# Minibinder substitutions against Arabidopsis makorin

The target was the E3 ubiquitin-protein ligase makorin (MKRN) from Arabidopsis thaliana.

Target sequence: MSDRILCKFFVHGSCLKGENCEFSHDSKDPPNNVCTFYQKRICLYGSRCRYDHVRAASNLPLSSDSESLDRSISTTPSRHLQQQGDNNDGDKSSNVYCIHPREYPICSFAAAGDCPRGNQCPHMHGDLCNTCGKKCLHPFRPEEREEHTKECEKKQKHIEALKQSQDIECSVCLDRILSKATPGERKFGLLTECDHPFCIQCIRNWRSSAPVSGMDVNSTLRACPICRKLSYFVVPSVVWYSSPEEKKEIIDIYKAKLRSIDCKHFNFGNGNCPFGASCFYKHAYSDGHLEEVVLRHLGSQEGETVITDSIRLSEFLGGLQIF

Starting minibinder: SKVTIVVTVEGDPEELKRIASGLRFLARKLGLGVEVRIETDGKTITVRVEGSPEEVAWFLMLLEIVAKSYGAKVTVEIDGEKISLDEWIKRLEEG

This is the structural model for those sequences.
């Protein structure tokens, strides 16, 4: 729900936009009395501005970054005398010159990291993002500020995760996983039930091995080669985690990807999935509704899947999309 | 009862160094109850594994994955007969 701001031209009976006005013509809505562009010395509209031009007190300096805009916006304080007569008569002129503060662009050079004009720049500089160090946050677009902050923190988190992942070696081949030759090889194979690192190739090779007689497929090939804890799925990731919370996030993102793909074993209700409620794929019927998990409703506290049907590992792995 | 298996790994000399390193690491870090001795002449690695049949099989499955990662060949020698690791695993299935 956006706050509507009373149109000052409507209040004075001089709004030319009528019903198409971006500002409120409801006298109950609050007025916006102060133009922040004017206080930053960047308002281009003078007496045509829909906001009030109130000078900052002498002890309250405008942003030092906005001083470079005075030469391009013109000197509104020296124009107080010029506005007393002429501009009032011309208030019926177009609103095309009074840009709403949200619509005023920020300097693309400052937003990219460095403006060659510094304080002399005629354009508005964005607020500083503390994460990336760039003046890219638009002062009047909170939705863009929030979006940048989320994306910027996500990028920084990813960079830190990559740095922390550089030295991690596969528990089988001992190579640094992120030093492998191709992007497809530079992936970890995460196991949900333990924290042993593997390159994706080594853990997939383990799971595609022929089982030795007397060894159950699940207890051998789904077990971690190092600690023997069972993990039914291998989760590919380009980064390693430094906390249980990061591990859960990686797993949840992967689950979300797979839940957009129909499970071939469930086959829209016409087949049986050996993983049941623990399957990462979508169990949807032909009409789109999802399978109900009755065992979870009855209070299963284990939260694990036990595979009760014997199947050949090659058939099982061939039916899964393990990335 | 304990079994002793001798395995020969053949491959590129630089990759054999990495394979030997990996196998020594695995032997130390696994709680498998196997004794592993690794020797090399620069062209091959000889790996002697002693322990219960199940623990030896587990280690040898890992050994095959390590060797495969470096394009190396693995053969097993039992009583003077050379067989592939796959064939040895099949013989364990029979017993």
């Amino acid at each position: 729900m956006s706050d509507r701001i009373l149109c000052k031209f409507f209040v004075h009976g001089s709004c030319l936009k009528g019903e198409n006005c971006e500002f409120s013509h409801d006298s109950k809505d609050p007025p916006n009395n102060v133009c922040t562009f004017y206080q930053k010395r960047i308002c281009l509209y003078g007496s045509r501005c829909r906001y009030d031009h109130v000078r900052a007190a002498s002890n309250l300096p405008l942003s030092s970054d906005s001083e470079s805009l005075d030469r391009s916006i013109s000197t509104t304080p020296s124009r107080h005398l010029q506005q007393q007569g002429d501009n009032n008569d011309g208030d019926k002129s177009s609103n095309v010159y009074c840009i709403h503060p949200r619509e005023y662009p920020i300097c693309s050079f400052a937003a990219a990291g460095d403006c060659p004009r510094g304080n002399q720049c005629p354009h508005m500089h964005g607020d500083l993002c503390n994460t990336c160090g760039k003046k890219c946050l638009h002062p009047f677009r909170p939705e863009e500020r929030e979006e940048h902050t989320k994306e910027c923190e996500k990028k920084q988190k990813h960079i830190e995760a990559l740095k922390q992942s550089q030295d991690i070696e596969c528990s089988v081949c001992l190579d640094r996983i992120l030093s492998k030759a191709t992007p497809g090889e530079r992936k970890f194979g995460l196991l949900t039930e333990c924290d042993h690192p593997f390159c994706i190739q080594c853990i997939r090779n383990w799971r595609s091995s022929a089982p030795v007689s007397g060894m159950d497929v699940n207890s051998t090939l789904r077990a971690c080669p190092i600690c023997r804890k069972l993990s039914y799925f291998v989760v590919p990731s380009v980064v390693w985690y430094s906390s249980p919370e990061e591990k859960k996030e990686i797993i949840d993102i992967y689950k979300a990807k797979l839940r957009s793909i129909d499970c071939k074993h469930f086959n829209f209700g016409n087949g049986n999935c050996p993983f049941g409620a623990s399957c990462f794929y979508k169990h949807a019927y032909s009409d789109g509704h999802l399978e109900e998990v009755v065992l979870r409703h009855l209070g299963s506290q284990e939260g694990e899947t036990v595979i009760t049907d014997s199947i050949r590992l090659s058939e099982f792995l061939g039916g899964l999309q393990i990335f | 009862s304990k079994v002793t298996i001798v395995v020969t790994v053949e491959g590129d000399p630089e990759e054999l160094k990495r394979i030997a390193s990996g196998l020594r690491f695995l032997a130390r870090k696994l709680g498998l109850g196997v004794e592993v001795r690794i020797e090399t002449d620069g062209k091959t690695i000889t790996v002697r594994v002693e322990g219960s049949p199940e623990e030896v099989a587990w280690f040898l499955m890992l050994l095959e994955i390590v060797a495969k990662s470096y394009g190396a060949k693995v053969t097993v020698e039992i009583d003077g007969e050379k067989i592939s690791l796959d064939e040895w695993i099949k013989r364990l299935e029979e017993g």

All structures and binding outcomes described here came from computation, and none was measured.

## Helices 1 and 3

Trial 1 made S21H+G22L in binder helix 1, where Ser21 and Gly22 both grazed target Leu174. The variant was predicted to bind worse, and the starting design remained the parent. Neither new residue could be placed reliably. Crowding by the larger side chains was a possible cause, but their effects could not be separated.

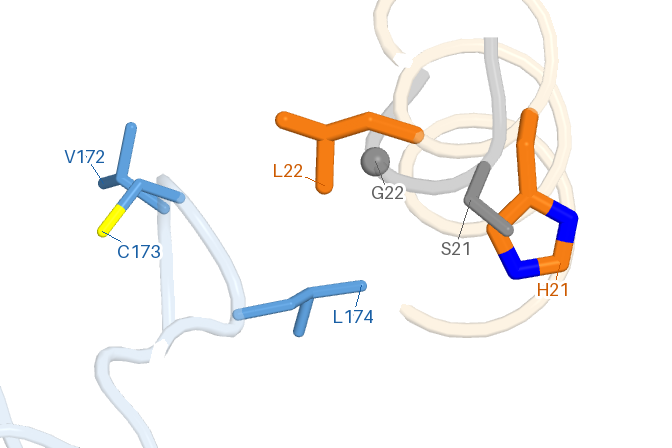
S21H+G22L is shown near target Val172, Cys173 and Leu174, with old side chains gray, new ones orange and target residues blue. Throughout, dashed lines are the polar contacts of just the one model drawn; a bond that most other predictions lack is treated as absent in the text.

Trial 2 combined R18N+E93S. Binder Arg18, in helix 1, had only brushed target Asp175, while Glu93, in helix 3, rested against target Ser213. The predicted effect on binding was about neutral, and the pair was not kept. Asn18 held no steady contact, whereas Ser93 lay against target Ala210, Pro211 and Val212 and hydrogen-bonded to the backbones of Pro211 and Ser213. The binder shifted, its N-terminal residues reaching target Ile322 and Phe323 as helix 2 lost contacts with target Val212 and Val172. These gains and losses may have cancelled.

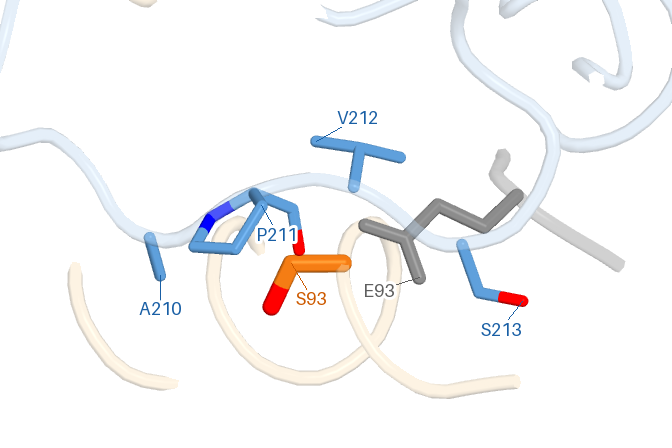
E93S is shown with target Ala210, Pro211, Val212 and Ser213, the old binder overlaid on the new pose.

Trial 3 introduced S21R+G33K. Binder Ser21 had lightly touched target Leu174, and Gly33, in a binder loop, had no lasting target contact. The pair made predicted binding slightly stronger, and this variant became the parent. Neither new side chain engaged the target steadily in this model, so the contacts did not explain the gain or show which substitution supplied it.

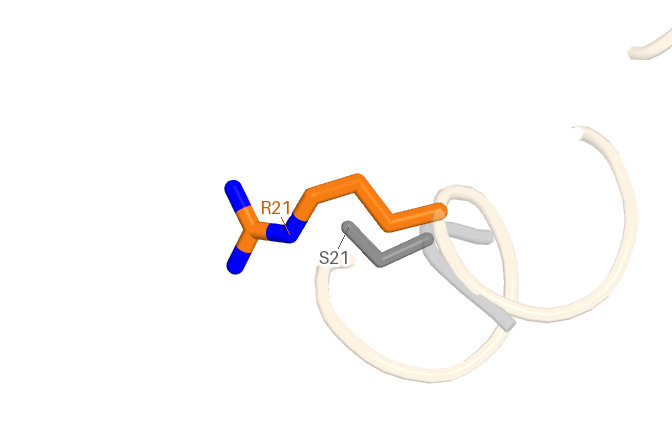
S21R is shown with no target residue near enough to be drawn.

## Helices 1 and 2 along the target's Ser171–Asp175 loop

Trial 4 placed S69Y in binder helix 2, where serine had made marginal contact with target Cys173 and Cys202. Computed affinity declined, and the parent was retained. Tyr69 lay against target Cys173, Asp175 and Gln201 and hydrogen-bonded to Asp175 and Lys180. Despite some gains elsewhere, binder Ile65 lost target Val172 and Cys202, and binder Ala57 lost target Val212. The ring may have made its new bonds at the expense of packing along the helix.

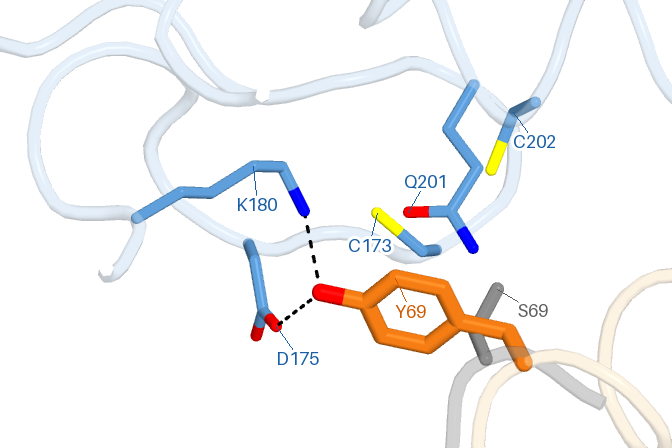
S69Y is shown among target Cys173, Asp175, Lys180, Gln201 and Cys202.

Trial 5 made R21S+L26D in helix 1. Binder Arg21 had no steady partner, and Leu26 sat just within reach of target Ser171, Val172 and Ile226. Modeling suggested that the binder suffered a large loss of affinity, and the pair was dropped. No dependable pose emerged. A carboxylate in place of leucine near nonpolar groups could be costly to desolvate or could unsettle the binder's fold, although this trial did not isolate it from the reversion at position 21.

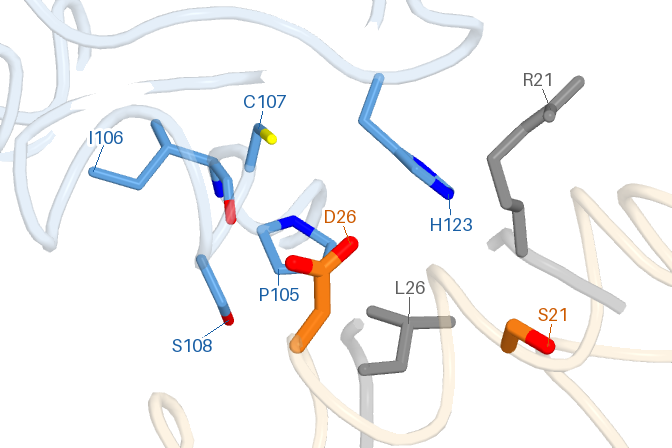
R21S+L26D is shown with target Pro105, Ile106, Cys107, Ser108 and His123, the old binder overlaid on the new pose.

Trial 6 tested F25D in helix 1, where the phenyl ring had leaned on target Leu174. In simulations of the complex, the variant bound slightly less favorably than the parent and was set aside. Asp25 found no stable contact. Some contacts appeared elsewhere, but others disappeared, including the salt bridge from binder Glu55 to target Arg228. A short, charged side chain was probably a poor cover for the target's leucine.

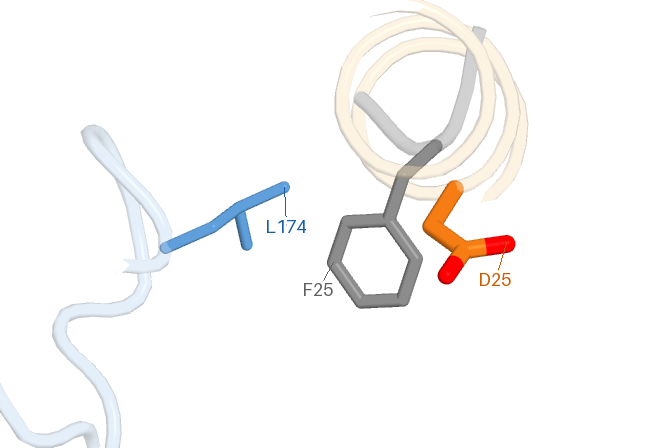
F25D is shown beside target Leu174.

Trial 7 replaced the helix 2 serine that skimmed target Cys173 and Cys202, this time through S69K. The interface was predicted to bind better, and the variant became the parent. Lys69 lay along target Cys173 and formed a salt bridge with Asp175, although it also approached the positive charge of target Lys180, and binder Ile65 lost target Val172. Tyrosine had also bonded to Asp175, so the advantage of lysine probably lay in its complementary charge and slimmer, flexible chain.

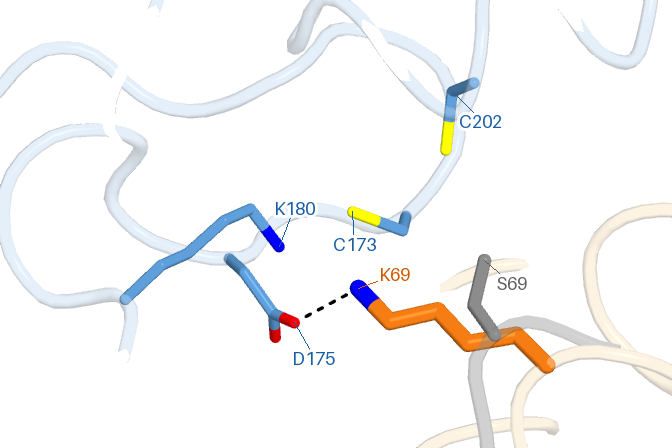
S69K is shown with target Cys173, Asp175, Lys180 and Cys202.

## Around target Trp206 and Ile226

Trial 8 made M61H in helix 2, where methionine had rested on target Trp206. The computed effect on binding was negative, so Met61 stayed. His61 kept that contact and added target Pro211 and Val212, while binder Trp58 gained target Ser219 but lost Met215 and Thr220. A rigid, polar ring may have suited this largely hydrophobic patch less well than methionine and disturbed the neighboring binder tryptophan.

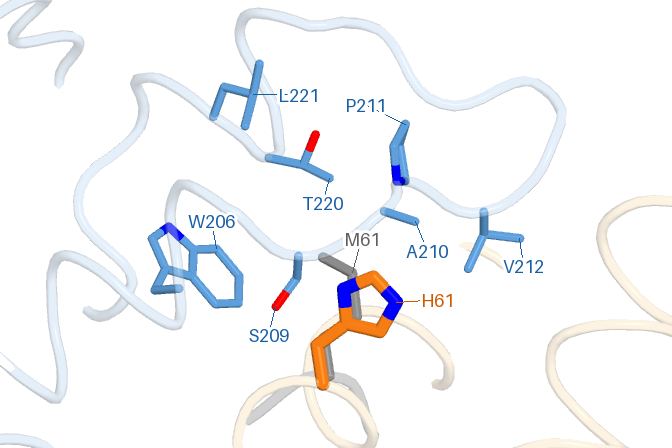
M61H is shown with target residues including Trp206, Pro211, Val212 and Thr220.

Trial 9 introduced L30Y in helix 1, where leucine had made glancing contact with target Pro225, Ile226 and Arg228. The substitution made predicted binding weaker and was not kept. Tyr30 hydrogen-bonded to target Ser171 and also touched His196 and Ile226. Contacts formed elsewhere with target Met215 and Ser213, but binder Phe25 lost target Ser171 and binder Leu62 lost target Pro225. The larger ring may have displaced packing worth more than it added.

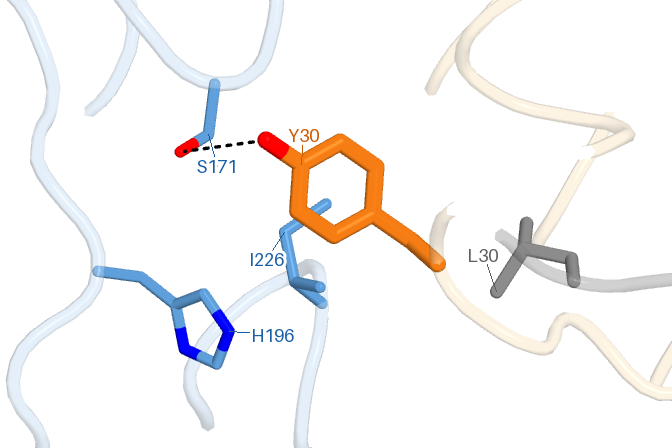
L30Y is shown with target Ser171, His196 and Ile226, the old binder overlaid on the new pose.

## Helix 1 opposite target Cys173

Trial 10 tested G22N, at a binder glycine in faint contact with target Val172 and Leu174. Modeled affinity held roughly steady, and the parent was unchanged. Asn22 hydrogen-bonded to the backbone of target Cys173 and touched Leu174. The binder gained some packing farther away, but its Arg21, Phe25 and Leu62 lost target Leu174, Ser171 and Pro225, respectively. That rearrangement may have offset the new bond.

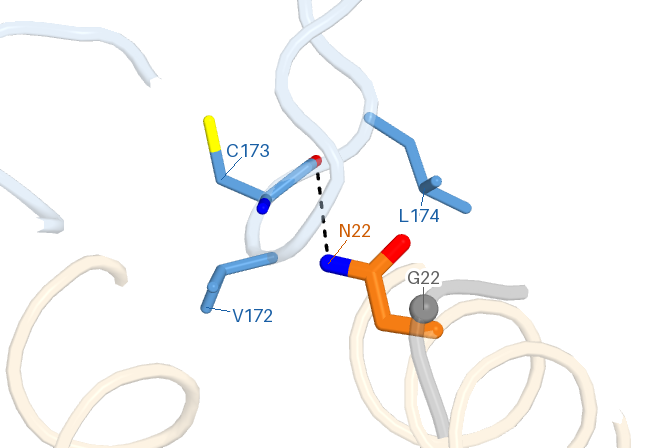
G22N is shown next to target Val172, Cys173 and Leu174.

Trial 11 made G22S at the same glycine, on the fringe of target Val172 and Leu174. Modeling suggested that the binder gained affinity, and this variant became the parent. Ser22 sat against target Cys173 and hydrogen-bonded to its backbone, with no contact changes elsewhere. Serine was apparently small enough to supply the bond without the rearrangement seen with asparagine. A tight space would also fit the earlier result with leucine, though that variant carried a second substitution.

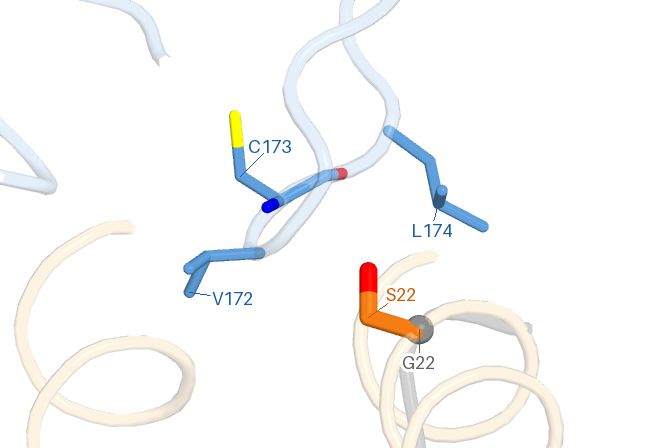
G22S is shown next to target Val172, Cys173 and Leu174.

## Helices 2 and 3 along the target's Cys202–Met215 segment

Trial 12 placed L92Y in helix 3, where leucine had contacted target Val212 and made a backbone hydrogen bond to target Ser213. In simulations, the variant bound about as favorably as the parent and was not carried forward. Tyr92 kept the Val212 contact without the hydrogen bond. Binder Glu54 gained target Met215, while binder Lys33 lost target Arg228. Either side chain seemed able to cover the valine, with no evident benefit from extra bulk.

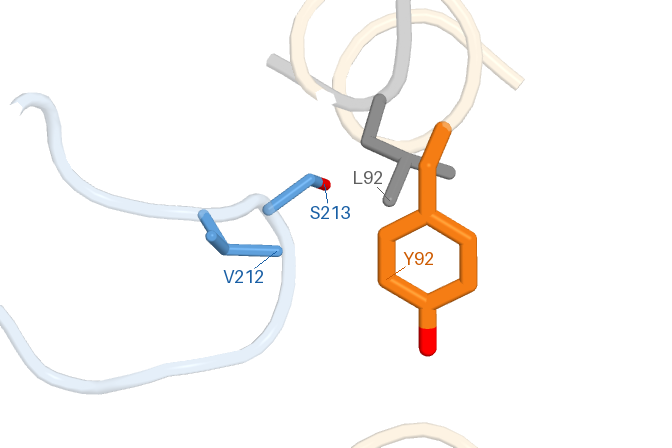
L92Y is shown with target Val212 and Ser213.

Trial 13 combined A57I+I65H in helix 2. Binder Ala57 had touched target Val212, and Ile65 had lain against target Asn205 and Trp206. The variant was predicted to bind worse, and the parent stood. Ile57 met target Met215 instead of Val212, while His65 kept both partners and added target Cys202. Among other shifts, binder Trp58 lost target Met215 and binder Val66 lost target Val172. Isoleucine may have competed with Trp58, or histidine may have been too polar for its site, but neither was tested alone.

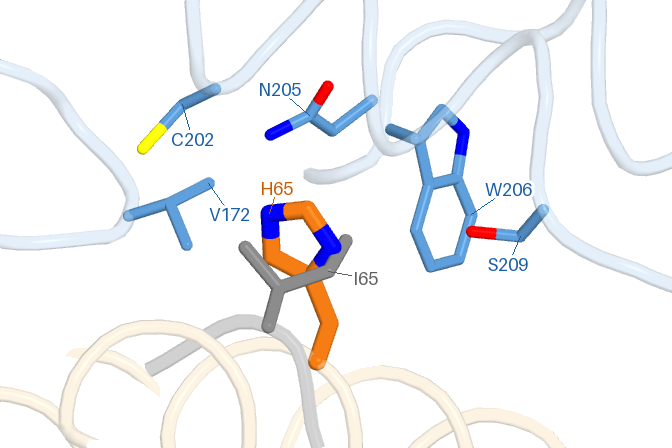
I65H is shown with target Val172, Cys202, Asn205, Trp206 and Ser209.

## Helix 1 opposite target Ser171 and Leu174

Trial 14 made F25I, where the binder's ring had spanned target Ser171 and Leu174. The predicted effect on binding was negative, so Phe25 was retained. Ile25 reached only Leu174. Binder Ser22 moved its hydrogen bond from the backbone of target Cys173 to that of Val172, and binder Arg21 lost a salt bridge to target Glu169 that was present in the parent. As aspartate had also scored below phenylalanine, the broad ring probably helped to seat helix 1 on this loop.

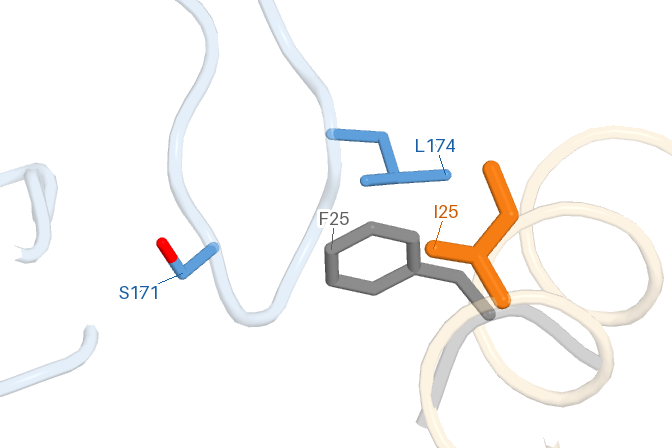
F25I is shown beside target Ser171 and Leu174.

## The whole interface

The best design was the trial 11 variant, which carried S21R+G22S+G33K+S69K. It was predicted to bind far better than the starting design, and its interface was modeled with confidence.

Best design: SKVTIVVTVEGDPEELKRIARSLRFLARKLGLKVEVRIETDGKTITVRVEGSPEEVAWFLMLLEIVAKKYGAKVTVEIDGEKISLDEWIKRLEEG

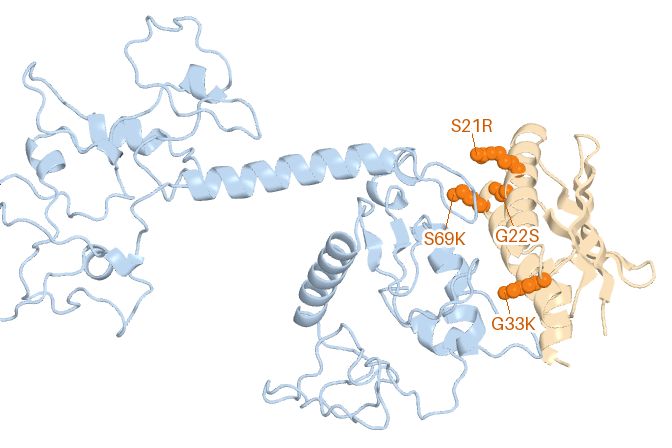
The whole final complex is shown with the target pale blue, the binder pale orange and side chains that differ from the start as orange spheres.

The predictions favored a hydrophobic face on binder helix 2. Trp58 contacted target Trp206, Met215, Thr220, Pro225 and Arg228 and hydrogen-bonded to the Pro225 backbone, while binder Met61, Leu62, Ile65 and Val66 together covered target Trp206 and Val172. At the edges, binder Glu55 paired with target Arg228 and binder Tyr70 hydrogen-bonded to target Asp175. Of these positions, only 61 and 65 were varied, so the case for the others rested on contacts alone.

Along the target's Ser171–Asp175 loop, the models preferred a small hydrogen-bonding side chain at binder position 22, an aromatic ring at 25 and a flexible positive one at 69. Arg21 and Lys33 brought a slight predicted gain as a pair, and position 92 accepted leucine or tyrosine against target Val212.

The predictions disfavored tyrosine at binder positions 30 and 69, histidine at 61, and aspartate or isoleucine at 25, along with the pairs S21H+G22L, A57I+I65H and especially R21S+L26D. Added contacts were often not enough, and the clearest predicted gains came from a well-placed polar interaction that left the surrounding packing largely intact.